Design review of a minibinder against threonylcarbamoyl-AMP synthase

The target was threonylcarbamoyl-AMP synthase.

Target sequence: MDLSLLPAMRVLNGGGLIAYPTEAVFGLGCDPLDRGAVERLRRLKGRPQGKGLILIANRVDALMPYLAATPAQLDQALATWPGPVTWVLPCRADVPVWLTGGRRTVAVRVTDHTLAARLSDGFGDALVSTSANRRGARPARTASEAQWRLGRHVDHVVPGATGGRARPSEIRDGTTGATLRR

Starting binder sequence: MRRLALAKIRRFAESEDGQFREEGEDVRISVPFENRNGERVTVTMVIGGDDPYLEVYREFVRELFRVLDE

Predicted starting complex, target first:
């Protein structure tokens, strides 16, 4: 257990929300299997139930339990990972609706951001990931900004720096390979 | 939910050099840790087939944090 991550681990395992650095911006995160945590995150963001959420992980094996991708679809995604590319891939039928938004797909990424990967590793699962902002605001890009804007709305702000990317991850359709967001 | 929770628990146990063993419908988890005093402690939990896996897992992690503080 990496003791420097213990505060984040306590929050994640207690059904709380964290703000944490990713490749470009801070993300909001929680346990994907905790309905209450995910619903709280959606309310904070103003994110409709019908819109899916991103699952971010340190390695693809943390994502595999969620996925029903073909070998070709998976190989396509693996060629871009670890890296700042999110793939929308088929999911297993028992993946919770609060993650999928009622779709048969889930958005997933294997991150190359060291601290984000360490959080997923220490937690033992993928993390829900969405930009760290309230409805309509710009995402936080520093820990100080996240603390100031979101500190009273989340249970822990993980200290650290983003990866310095100018834009959030690219999103690609795993069925067609098409880019859905640059 | 049982399948996803078990995958999470197995992955956690493996990352901590622990053991994950299915015993019929039960799951046994044993994870070795070094507490704040430098003592080696093994935290063990059995999750029954009828148990709410996520809630039991959270109790396990809470006990783990308690041991790390000792």
């Amino acid at each position: 257990m990496d003791l420097s991550l213990l505060p984040a681990m306590r929050v994640l395992n207690g059904g709380g929300l964290i703000a944490y650095p990713t490749e470009a911006v801070f993300g909001l995160g929680c346990d994907p299997l905790d309905r209450g945590a995910v619903e709280r995150l959606r309310r904070l963001k103003g994110r409709p139930q019908g819109k899916g959420l991103i699952l971010i992980a340190n390695r693809v094996d943390a994502l595999m339990p969620y996925l029903a991708a073909t070998p070709a679809q998976l190989d396509q995604a693996l060629a871009t990972w670890p890296g700042p590319v999110t793939w929308v891939l088929p999911c297993r039928a028992d993946v919770p609706v609060w993650l999928t938004g009622g779709r048969r797909t889930v958005a997933v990424r294997v991150t190359d951001h060291t601290l984000a990967a360490r959080l997923s590793d220490g937690f033992g699962d993928a993390l829900v990931s969405t930009s760290a902002n309230r409805r309509g605001a710009r995402p936080a890009r520093t820990a100080s900004e996240a603390q100031w804007r979101l500190g009273r709305h989340v249970d822990h702000v993980v200290p650290g720096a983003t990866g310095g990317r100018a834009r959030p991850s690219e999103i690609r359709d795993g069925t067609t390979g098409a880019t859905l967001r640059r | 939910m049982r399948r996803l929770a078990l995958a999470k628990i197995r992955r956690f146990a493996e990352s901590e050099d622990g053991q994950f063993r299915e015993e019929g419908e039960d799951v046994r988890i044993s994870v070795p840790f070094e507490n704040r005093n430098g003592e080696r402690v093994t935290v063990t939990m059995v999750i029954g087939g009828d148990d709410p896996y996520l809630e039991v897992y959270r109790e396990f992690v809470r006990e783990l944090f308690r041991v790390l503080d000792e």

All structures and binding outcomes here were computed, and none has been tested by experiment.

1. With the binder replacements R11->E and F12->Y, the predicted verdict for binding was severe impairment. R11, in the binder's first helix, had hydrogen-bonded to target N58 and lain against A62 and G124, despite the like charge of target R59 nearby. Binder F12 had only grazed target M1, G122 and G124. The variant could not be placed reliably on the target, so its contacts were unknown. Reversing a charge near target D125 was a plausible cause, but the replacements were not separated.

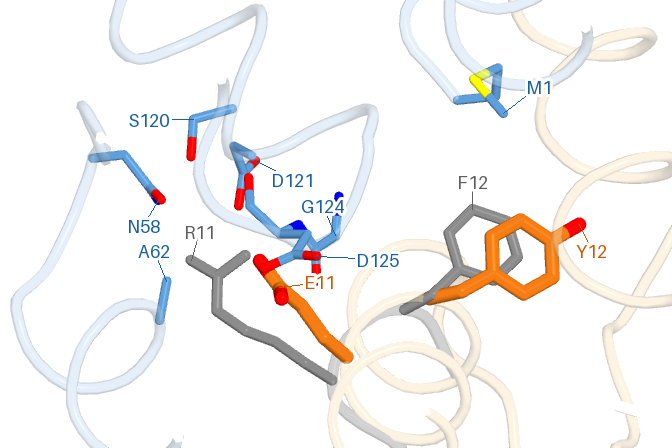
R11->E and F12->Y laid onto the earlier design's pose near target M1, N58, A62, G124 and D125, with old side chains gray, new ones orange and target residues blue. Here and below, any dashes link polar atoms that lie close in one sampled model; only those that persist from model to model count as bonds in the text.

2. Of the incumbent, still the starting design, and the variant with K8->R and E16->Q, the better predicted binder was the variant. In the first helix, K8 had formed a salt bridge with target D31 and rested on F123 and D125. Arginine kept these contacts, added a salt bridge to D125 and reached L33. Its broad guanidinium group probably suited the task of spanning the acidic residues. Binder Q16 touched target M1 just as glutamate had. The contacts pointed to position 8, though neither replacement was tried alone, and both were carried forward.

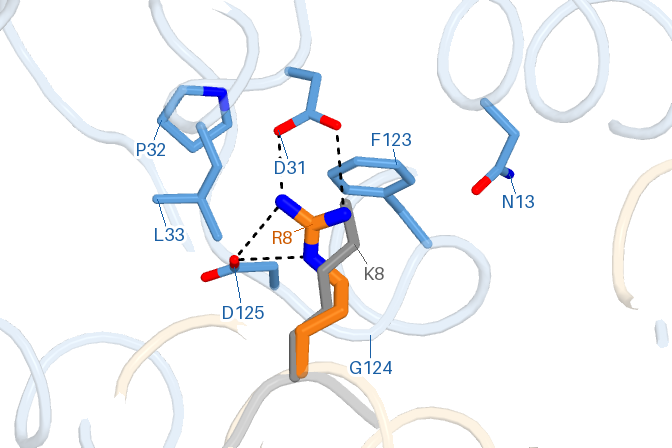
K8->R beside target D31, L33, F123 and D125.

3. Introducing Q16->V gave no appreciable shift in predicted binding. Valine lay against target M1 as glutamine had, suggesting that this contact did not need a polar group. Elsewhere, binder R11 traded its hydrogen bond to target N58 for a salt bridge with D125. The incumbent kept Q16.

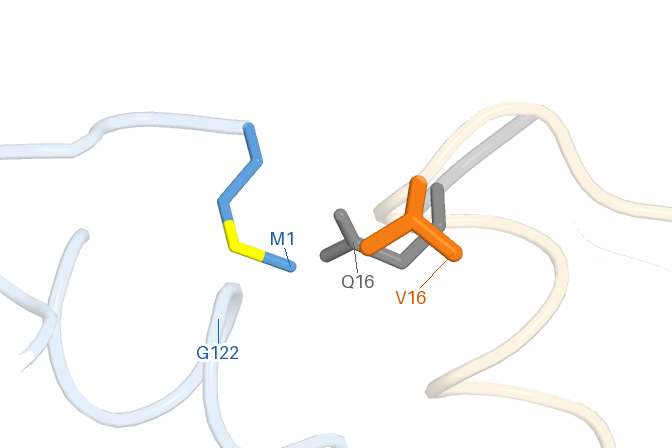
Q16->V near target M1 and G122.

4. Per the model, A7->L with D69->N probably lowered affinity for the target. Leucine in the first helix met target P65, as alanine had. At the end of the second helix, D69 had touched target L6, while asparagine touched both L6 and R10 but lacked a charge to complement the arginine. Elsewhere, binder R11 lost its hydrogen bond to target N58, binder L54 left L33, and binder R58 no longer leaned on N13. The bulkier leucine may have nudged the helices out of position, or the lost charge may have mattered. Neither replacement was kept.

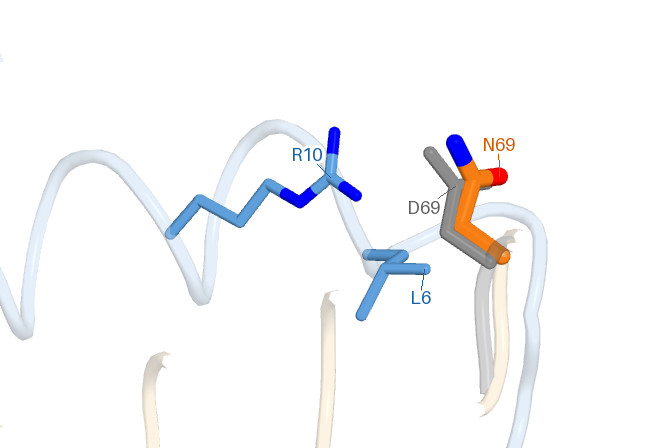
D69->N beside target L6 and R10.

5. What R58->K did to modeled binding was strengthen it. Arginine in the binder's second helix had formed salt bridges with target D31 and D34 and a hydrogen bond to the backbone of N13. Lysine preserved the salt bridges and still packed against N13, now hydrogen-bonding to it through the binder's own backbone. Packing against D34 disappeared, as did the bond from binder R11 to target N58. These contacts did not readily explain the gain, although a slimmer cation may have fitted the site more easily. The variant became the incumbent.

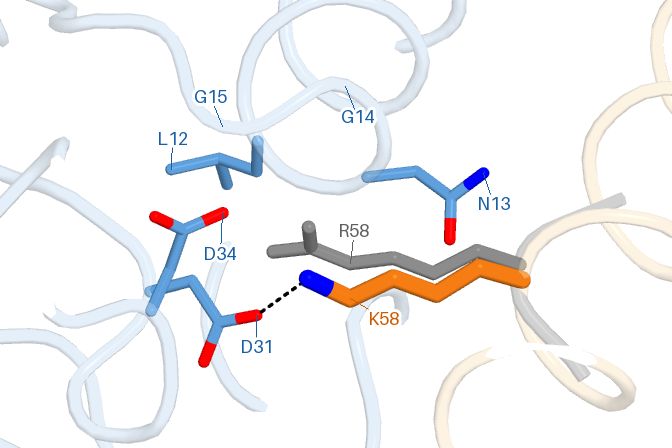
R58->K among target N13, D31 and D34.

6. The affinity of the variant with A7->Y and K58->E was estimated to be far lower than the incumbent's. Glutamate gave up the lysine's salt bridges to target D31 and D34 and its hold on N13, and put a negative charge close to D34. Binder Y7 kept the contact with target P65 and added packing and a hydrogen bond to the backbone of D61. Binder R11 also gained bonds to target N58 and D61, while binder Q16 left M1 and binder F65 lost a backbone hydrogen bond to R10. Repulsion at position 58 was the likeliest explanation, though the tyrosine could have contributed. The incumbent stood.

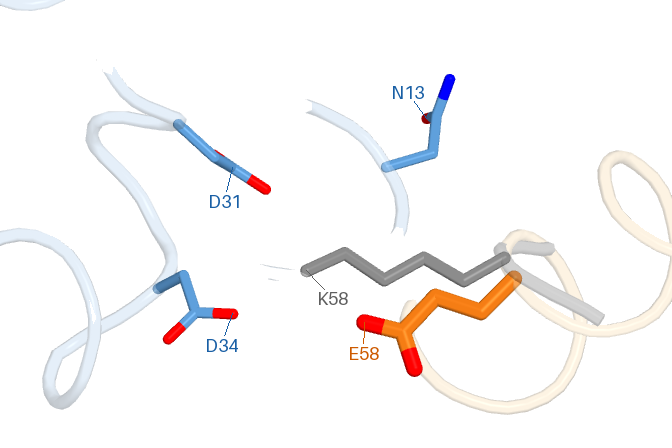
K58->E facing target N13, D31 and D34.

7. When K58->R and R62->D were introduced, the computed verdict was impairment. The restored arginine retained salt bridges with target D31 and D34 and again bonded to the backbone of N13. One turn along the second helix, R62 had scarcely reached target N13, whereas aspartate hydrogen-bonded to it. The added contacts did not account for the decline, but it agreed with the preference for lysine in round 5. Both replacements were dropped.

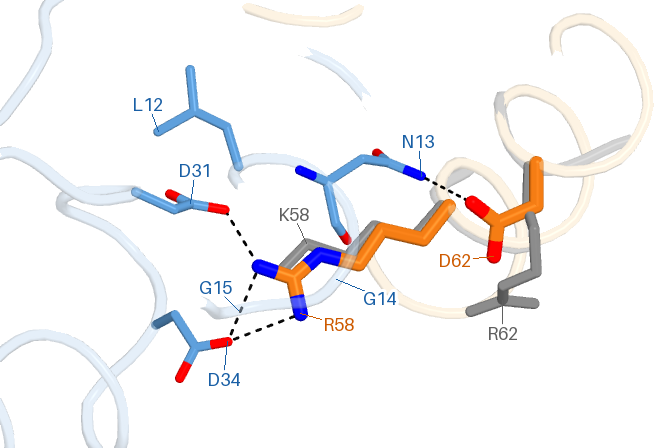
K58->R and R62->D near target N13, D31 and D34.

8. Between the incumbent and the variant with R11->E and F12->L, the incumbent was by far the better predicted binder. Its R11 hydrogen-bonded to the backbone of target D61 and lay over A62 and G124, while its F12 only brushed target G122, F123 and G124. As in round 1, no dependable bound structure emerged. The shared R11->E was the natural suspect, since it would bring a carboxylate near target D61 and D125, but position 12 had changed on both occasions.

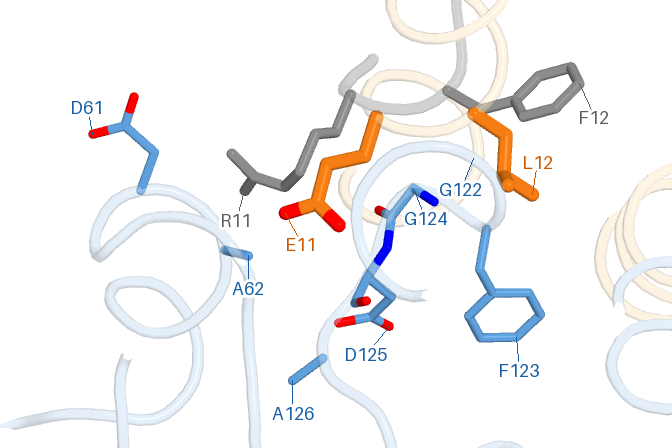
R11->E and F12->L laid onto the earlier design's pose near target D61, A62, F123, G124 and D125.

9. Introducing F12->Y with F33->V brought an improvement in predicted binding. Tyrosine settled against target G124, which phenylalanine had only skimmed. Glycine leaves the backbone exposed, and a flat ring with a polar tip may suit such a surface. Binder position 33, in the second strand, had no lasting target contact before or after, so any effect there was presumably through the fold. Binder F65 lost its contact with target M1 and its backbone hydrogen bond to R10. The credit could not be divided, and both replacements entered the incumbent. The result also cast more suspicion on R11->E in round 1.

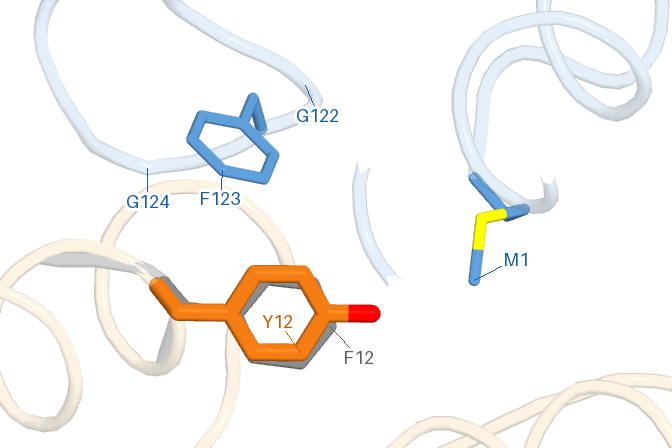
F12->Y near target M1, G122, F123 and G124.

10. According to the model, M1->F with Y12->A probably lowered affinity a great deal. The binder's N-terminal methionine had rested on target L33 and W98, whereas phenylalanine kept W98 but exchanged L33 for P96. Binder A12 made only glancing contact with target F123 and G124. Losing the ring over G124, the flexible chain against L33, or both could have explained the result. The incumbent was retained.

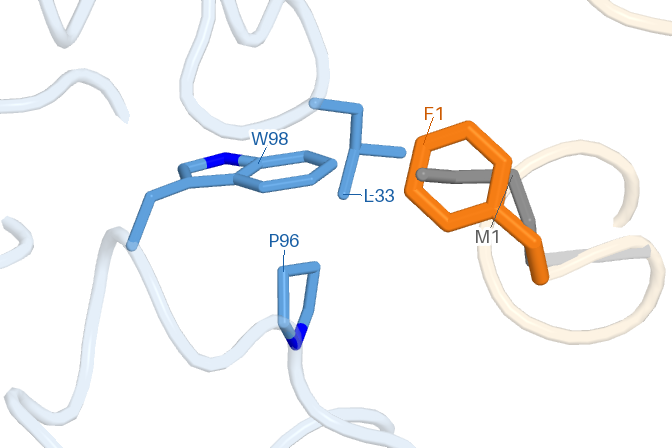
M1->F beside target L33, P96 and W98.

11. What R36->A did to predicted binding was leave it essentially as it was. This binder loop position had no persistent contact with the target as either arginine or alanine, which fitted the small effect of removing its charge. The replacement was not adopted.

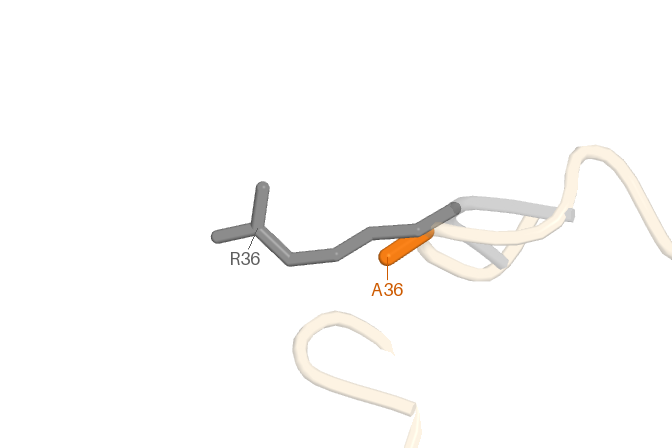
R36->A, with no target residue close enough to be drawn.

12. The affinity of the variant with R3->Y and R62->D was estimated to be close to the incumbent's. At the start of the first helix, R3 had bonded to the backbone of target P65 and formed a salt bridge with D94, but sat near the like charge of R92. Tyrosine replaced all this with packing against P65 and R92, so lost attraction may have been offset by new packing and less repulsion. Binder D62 again hydrogen-bonded to target N13, which binder F65 now touched too. The incumbent was unchanged.

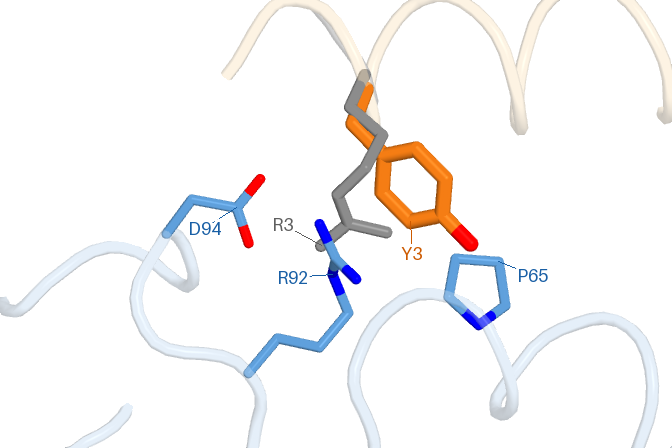
R3->Y near target P65, R92 and D94.

13. With R8->H and R62->Y, the modeled verdict was severe impairment. Binder R8 had bridged target D31 and D125 while lying against L33 and F123, whereas binder R62 had been marginal to target N13. The variant yielded no trustworthy placement. Histidine, shorter and mostly uncharged, probably could not sustain those salt bridges, although the tyrosine's part remained unknown. Neither replacement was kept.

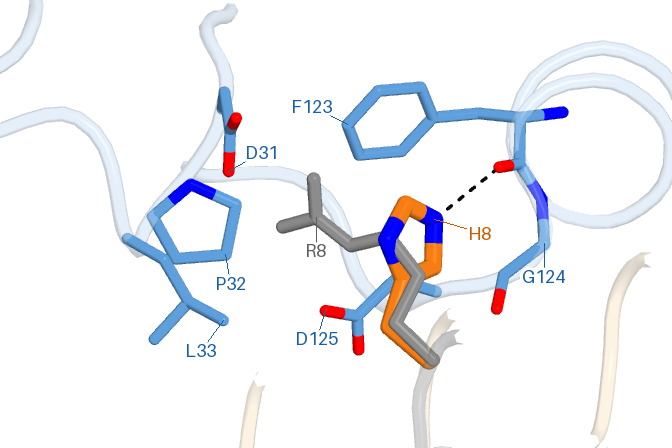
R8->H near target D31, L33, F123 and D125.

14. Of the incumbent and the variant with L4->F and R8->N, the incumbent was predicted to bind far better. Binder L4 had nestled among target L33, P65 and Y66, one turn from R8. Again the complex could not be modeled with confidence. Phenylalanine may have crowded that hydrophobic patch, and short, neutral asparagine could not have formed salt bridges with target D31 and D125. Together with round 13, this suggested a need for a long cation at position 8, without isolating it.

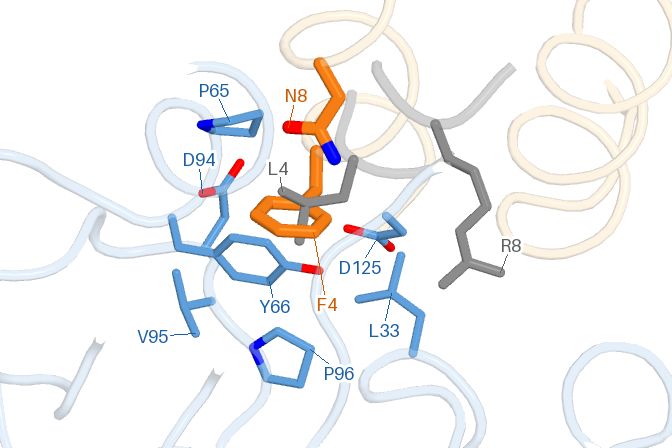
L4->F and R8->N near target L33, P65, Y66 and D125.

15. Introducing R3->Y alone gave no real shift in predicted binding. Tyrosine again lay against target P65 and R92, giving up the salt bridge with D94 and the hydrogen bond to P65. Compared with round 12, this implied that R62->D was also roughly neutral, making K58->R the likelier cause of the decline in round 7. The incumbent kept R3.

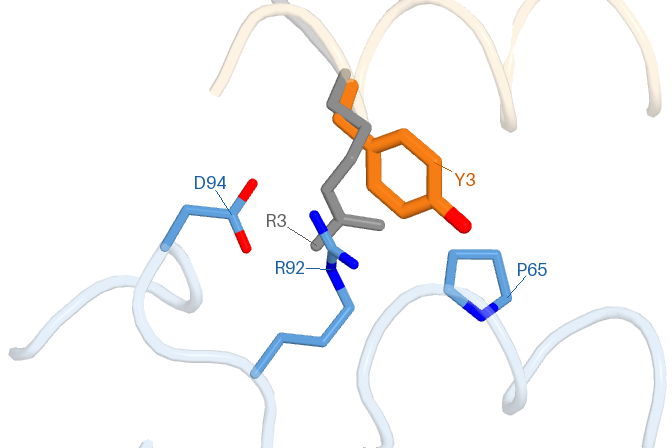
R3->Y beside target P65, R92 and D94.

The best design overall came from round 9 and carried K8->R, F12->Y, E16->Q, F33->V and R58->K. It was predicted to bind far better than the starting design, with a confidently modeled interface.

Final binder sequence: MRRLALARIRRYAESQDGQFREEGEDVRISVPVENRNGERVTVTMVIGGDDPYLEVYKEFVRELFRVLDE

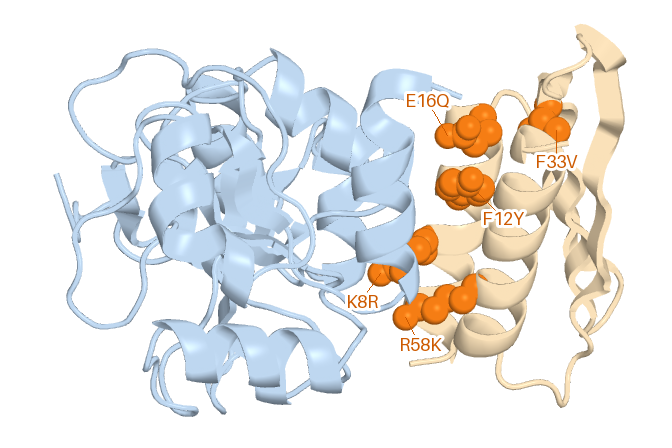
The whole final complex, with the target pale blue, the binder pale orange and the side chains that differ from the start shown as orange spheres.

The predictions favored a binder that met the target's acidic D31, D34 and D125 with long positive side chains: arginine at binder position 8 and lysine at 58, the latter being the only gain traced to a single replacement. They also favored keeping R11 beside target D61, A62 and G124, with tyrosine at 12 over G124.

Around these charges, the preferred design kept binder M1, L4 and L54 against target L33, and a small A7 against P65. Binder V61 lay on target N13, binder F65 and L68 covered the target's N-terminal helix, and binder D69 paired with R10. Several of these positions were never varied, so their support came from the modeled structure alone.

Binder positions 3, 16, 36 and 62 tolerated at least some change. The predictions argued against acidic residues at 11 or 58, short neutral residues at 8, added bulk at 1, 4 or 7, alanine at 12 and loss of the charge at 69, though each of those warnings came from paired replacements.